The target is an EthD family reductase from Alteromonadales.

Target sequence: MLRVAVMYPNTIDADFDFDYFQYDHLPLVKKAYQAHGLVNLEFDIAVSTTGDNKAPYLAIAYLSFKDMAAFMAAMKAEGKMVNADVKNYTSIKPTIQISKSATC

Starting binder sequence: QSMEEEIRELAEEIEDEMPALAAMLLSVLERAKGNPRLQSLFRDLLKAVKSVESDDDKEDIAFDYAEELNEVVERQ

Computed backbone of the complex, before any changes:
Amino acid sequence: MLRVAVMYPNTIDADFDFDYFQYDHLPLVKKAYQAHGLVNLEFDIAVSTTGDNKAPYLAIAYLSFKDMAAFMAAMKAEGKMVNADVKNYTSIKPTIQISKSATC
Amino acid sequence: QSMEEEIRELAEEIEDEMPALAAMLLSVLERAKGNPRLQSLFRDLLKAVKSVESDDDKEDIAFDYAEELNEVVERQ
């Protein structure tokens, strides 16, 4: 399965509206992509990291798709609308990783 | 300016509105180093993008080539 991790770096002046992200943005993403092959949507809110350091990311969204073709179809259909909503909760530029996911 | 540098610049232009598309292009670009078919597709992508002015048109072109790039990668 394909997993897309959207990670928001924890920078000094980071603005991030966690309530909008959880209760407005992610439901919008789920509704937009579920007709285009979205298998699962999960998210993390940072708690801590190792040592006496800040967590490297404030929040992470995980989108799962069957494969790259399904993800590309979702982006083509709804990606601009989804990305246009990001300014409503953050100005942080996310780091994006596309991975093959597996279980052990 | 090399093809690789031009593709990285295109990815930076796309990244603000379509960050996942930019990430996908860069991941396939690494696979192109030993693959003449992928290199040819990337050169065609750059040629097509240079013929348009709007970011929306560049993104549409990038999507079309990304679909073909992914098909070549999947058949490997």

All structures here are modelled, and every effect on binding is a prediction drawn from them rather than a measurement.

Round 1 tests D44E, which is predicted to make no real difference to binding. The position lies in the binder's helix 3, and neither Asp44 nor the longer Glu44 makes steady contact with the target. The starting sequence remains the working design.

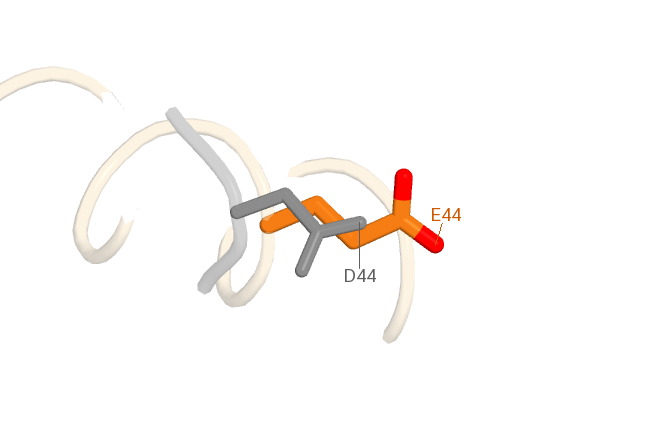
D44E, with the old side chain in gray and the new one in orange; target residues, blue in these close-ups, are too distant to appear here. These views use one predicted model apiece and draw its polar contacts as dashes; the description keeps to bonds found in a majority of the models.

Carrying D56N in round 2, the binder forms a modelled interaction about as strong as that of the working design. Asp56 in helix 4 forms a salt bridge with the target's Lys80, and Asn56 replaces it with a hydrogen bond. A neutral polar partner appears to be enough here. Asp56 stays.

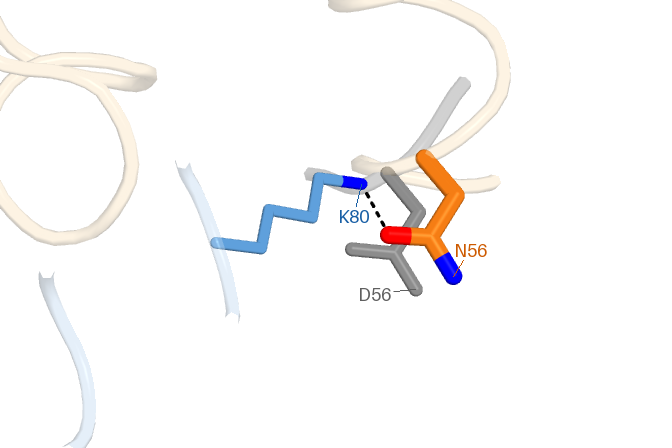
D56N beside the target's Lys80.

Round 3 examines A20G, and the predicted result is a large gain over the working design. Ala20 in helix 2 packs against the target's Phe71, Met75 and Ile96, whereas Gly20 only grazes these residues and Ile98. The binder's Leu21 gains contact with target Met75, while its Glu67 loses contact with target Met72. Glycine usually destabilizes a helix, but removing even a methyl group may let this one settle closer to the hydrophobic surface. A20G is carried forward.

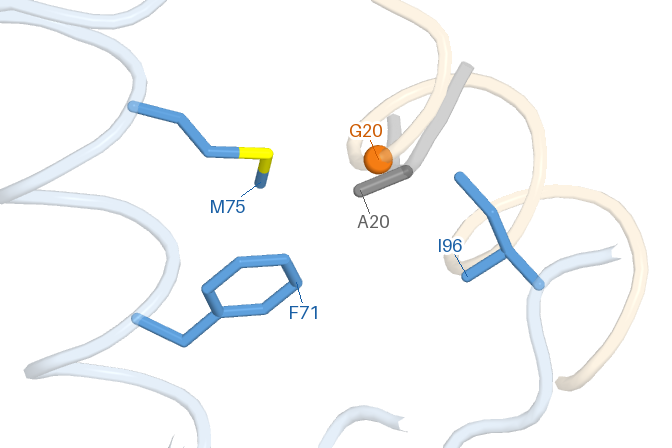
A20G with the target's Phe71, Met75 and Ile96.

In round 4, M24V comes out as a gain for predicted binding. Met24 in helix 2 rests on the target's Met68 and Met72, and Val24 keeps both while adding Phe71. The binder's Glu67 regains target Met72, and its Leu21 lets go of target Met75. A compact, branched side chain probably fits this patch better than a long, flexible one. M24V joins the working design.

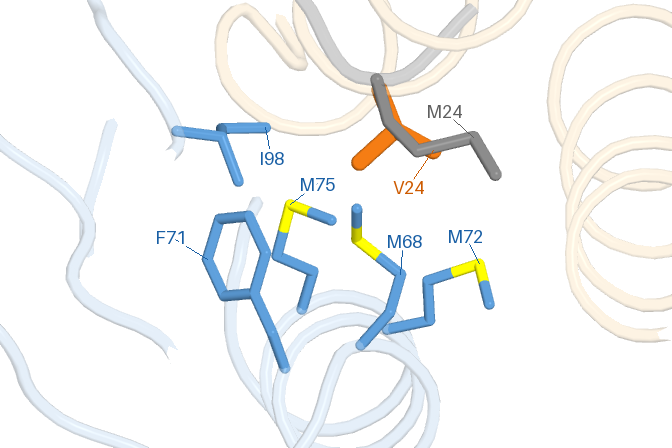
M24V among the target's Met68, Phe71, Met72, Met75 and Ile98.

With F63I in round 5, the computed interaction is far weaker than that of the working design. Phe63 in helix 4 spans the target's Met72, Met75 and Lys76, but Ile63 reaches only Lys76. The binder also loses the packing of Val24 on target Met72 and a salt bridge from Glu17 to target Lys80. New contacts from its Glu59 and Asp60 to that lysine do not compensate. The broad ring seems to provide coverage that isoleucine cannot, and Phe63 is kept.

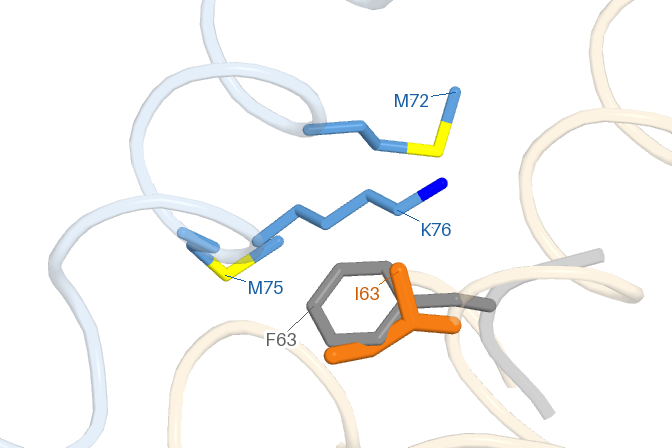
F63I with the target's Met72, Met75 and Lys76.

Round 6 looks at E59K, and the result is a predicted loss relative to the working design. Glu59 in helix 4 forms a salt bridge with the target's Lys80, while Lys59 has no steady target contact. The missing bridge may contribute, although this substitution alone cannot separate a need for the acid from a poor fit of lysine in particular. Glu59 stays.

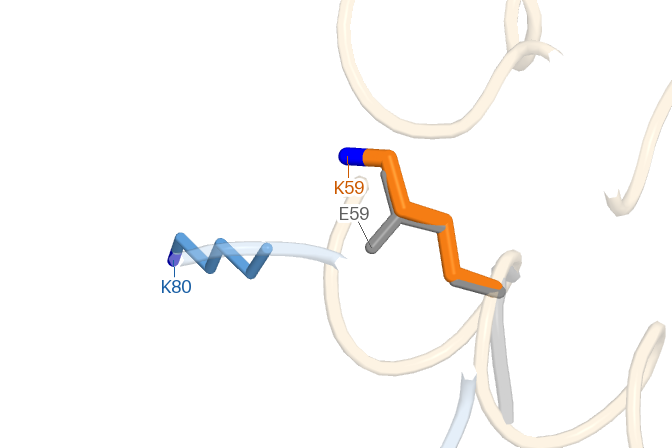
E59K near the target's Lys80.

In round 7, the models make E67L a loss for binding. Both Glu67 and Leu67, in the binder's helix 4, pack against the target's Met72, so the contacts do not explain the drop. One possibility is that an acid is better suited to a spot near the target's Lys76. The substitution is dropped.

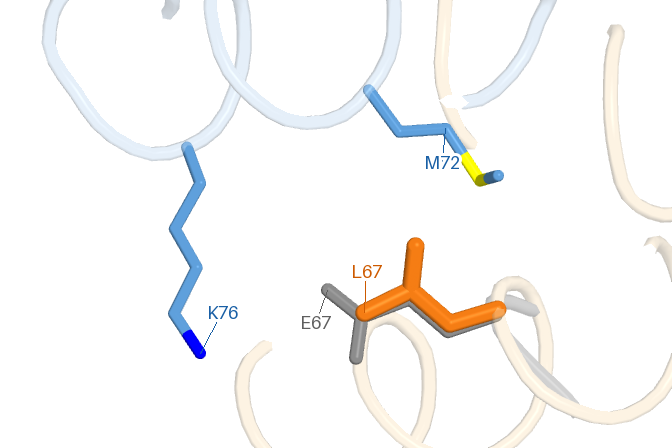
E67L with the target's Met72 and Lys76.

Carrying S27V/R75A in round 8, the binder is predicted to hold the target more strongly than the working design does. Ser27 in helix 2 only brushes the target's Met68 and Ile98, whereas Val27 packs against Ile98. Binder position 75, in helix 4, has no steady target contact as either arginine or alanine. The salt bridge from the binder's Glu17 to target Lys80 disappears. Added hydrophobic packing is a plausible source of the gain, but the substitutions are not tested separately. Both are carried forward.

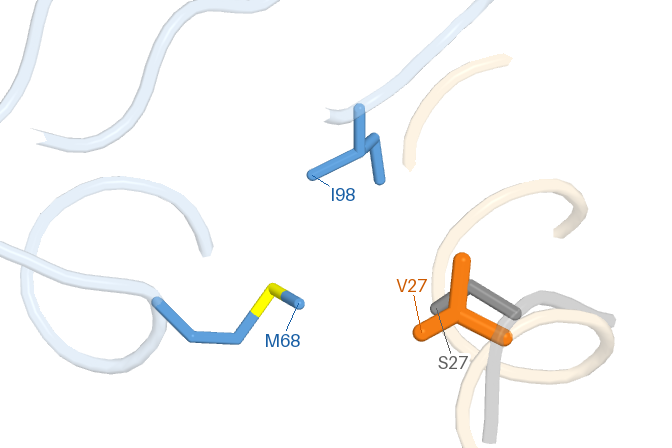
S27V with the target's Met68 and Ile98.

Round 9 examines E15K/P19Y/E59N/E67Y, and computed binding falls far below that of the working design. Glu15 in helix 1 packs against the target's Lys93 and forms a salt bridge with it, and Lys15 does neither. At the start of helix 2, Pro19 rests on target Asn83 and Ile96, while Tyr19 trades Asn83 for Pro94. Asn59 gives up the bridge to target Lys80. Tyr67 still packs on target Met72, but exchanges a salt bridge with Lys76 for a hydrogen bond to the backbone of Ala73. Removing acids opposite the target's lysines may be costly, though no single substitution can be blamed. None is kept.

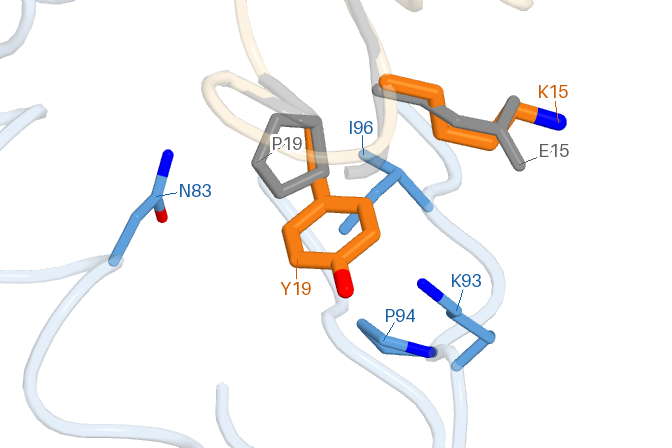
P19Y and E15K with the target's Asn83, Lys93, Pro94 and Ile96.

In round 10, F63E/E67D amounts to a large loss for predicted binding. Glu63 makes only glancing contact with the target's Met75 and Lys76, where Phe63 packs on both and on Met72. Asp67 keeps the bridge to target Lys76 but no longer packs on Met72. Met18, in the binder's loop between helices 1 and 2, also loses target Met75 and Gly79. Reduced hydrophobic coverage is a likely cause, in line with round 5, although both substitutions may contribute. The pair is discarded.

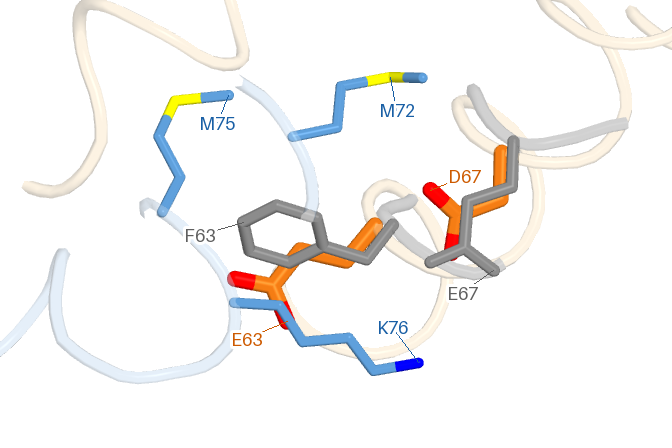
F63E and E67D with the target's Met72, Met75 and Lys76.

With E59R in round 11, the modelled interaction roughly matches that of the working design. Arg59 replaces the salt bridge to the target's Lys80 with a nearby like charge, and the binder's Met18 stops packing on that lysine. The contacts do not explain why arginine is tolerated when lysine is not, but the result suggests that this bridge is dispensable. Glu59 is retained.

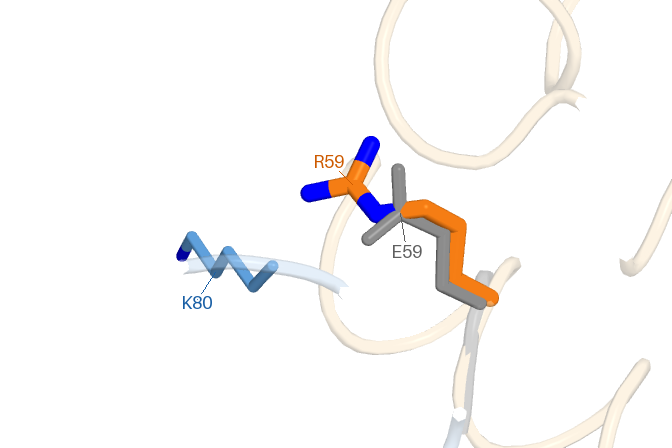
E59R beside the target's Lys80.

Round 12 turns to G20L, and the result is a large predicted loss against the working design. Leu20 packs on the target's Phe71, Met75 and Ile96, which Gly20 only skims. However, the binder's Met18 loses target Met75, and its Ala23 loses target Ile98. Together with round 3, this suggests that a side chain here props the helix away from the surface at its neighbors' expense. Gly20 stays.

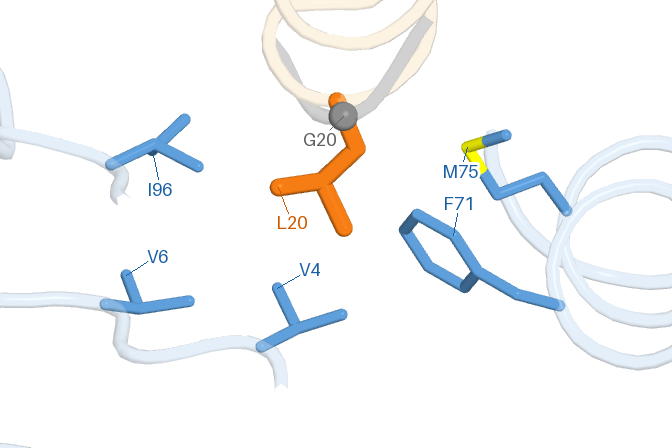
G20L with the target's Val4, Val6, Phe71, Met75 and Ile96.

In round 13, E15L/P19A registers as a large loss for modelled binding. Leu15 retains neither the packing nor the salt bridge that Glu15 makes with the target's Lys93. Ala19 holds on to target Ile96 but loses the contact that Pro19 makes with Asn83. Either loss could matter, and neither substitution is adopted.

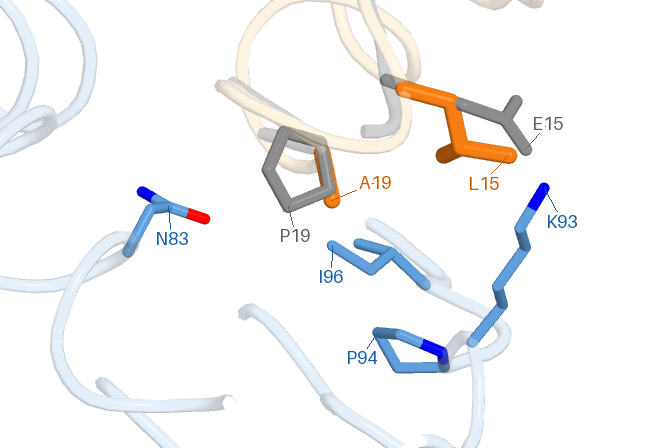
P19A and E15L with the target's Asn83, Lys93, Pro94 and Ile96.

Carrying E15R/A23L in round 14, the binder is expected to bind far more weakly than the working design. Arg15 has no steady target contact, so the pairing with the target's Lys93 is again lost. Leu23 in helix 2 adds target Gln97 to the Ile96 and Ile98 contacts of Ala23, but the binder's Val27 loses Ile98. Crowding along this target strand may compound the lost charge pair, although the effects are not separated. The working design is unchanged.

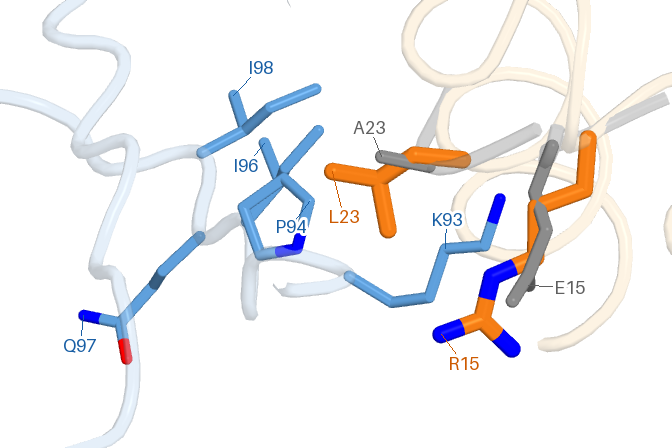
A23L and E15R with the target's Lys93, Pro94, Ile96, Gln97 and Ile98.

Round 15 examines E17D/V28F/R37E/S40T, and the predicted result is a gain over the working design. Asp17 in helix 1 preserves the backbone hydrogen bond that Glu17 makes with the target's Asn83. In helix 2, Phe28 reaches target Met68, where Val28 has no steady contact. Positions 37 and 40 in helix 3 make no steady target contact before or after, and the binder's Glu67 loses its packing on target Met72. The new aromatic contact may extend the hydrophobic interface, but it cannot be credited on its own. All four substitutions are carried forward.

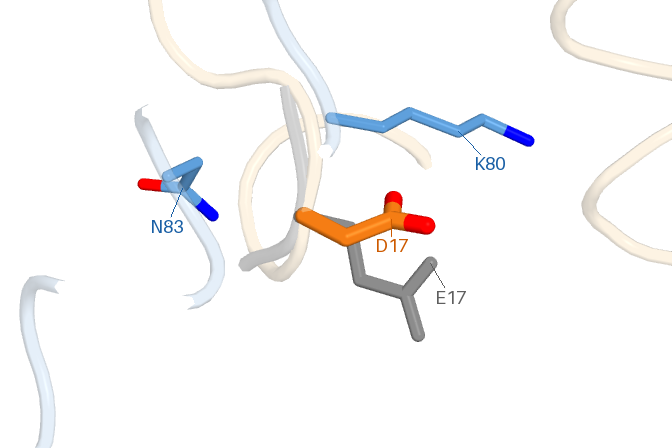
E17D with the target's Lys80 and Asn83.

In round 16, the models rate P19Q a loss for binding. Pro19 packs on the target's Asn83 and Ile96, whereas Gln19 makes a backbone hydrogen bond with Asn83 and packs on Pro94 instead. The binder's Asp16 also loses a salt bridge to target Lys93. Proline's rigid ring probably both supplies packing and sets the shape of the turn into helix 2. Pro19 is kept.

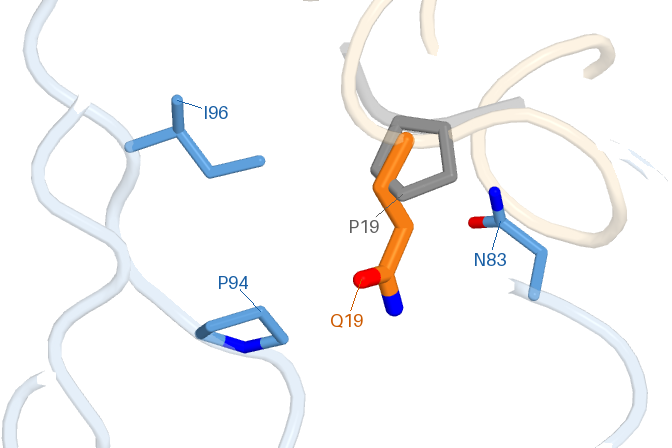
P19Q with the target's Asn83, Pro94 and Ile96.

The best design overall comes from round 15 and carries E17D/A20G/M24V/S27V/V28F/R37E/S40T/R75A. It is predicted to bind far better than the starting design, and its interface is modelled with confidence.

Final binder sequence: QSMEEEIRELAEEIEDDMPGLAAVLLVFLERAKGNPELQTLFRDLLKAVKSVESDDDKEDIAFDYAEELNEVVEAQ

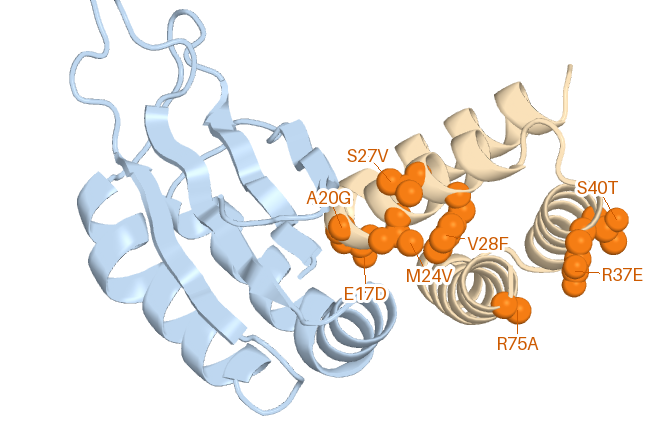
The final complex, with the target in pale blue, the binder in pale orange and side chains that differ from the start as orange spheres.

The predictions favor a binder that fits closely over the target's hydrophobic patch of Met68, Phe71, Met72, Met75, Ile96 and Ile98. On the binder, this means glycine at 20, proline at 19, compact valine at 24 and a broad aromatic ring at 63. Met18, Ala23, Val27 and Phe28 complete the packing, although their individual contributions are untested.

Around that patch, the favored design sets acids against the target's lysines: Asp16 faces Lys93, Asp56 and Glu59 face Lys80, and Asp64 and Glu67 face Lys76. Binder residues 16 and 17 also make backbone hydrogen bonds with target Asn83. The bridges to Lys80 look negotiable, since Asn56 and Arg59 are each tolerated. Glu15 is worth keeping because every variant that replaces it fares far worse, though always alongside other substitutions.

The predictions argue most strongly against adding bulk at binder position 20 or removing the ring at 63. They also disfavor glutamine at 19, lysine at 59 and leucine at 67.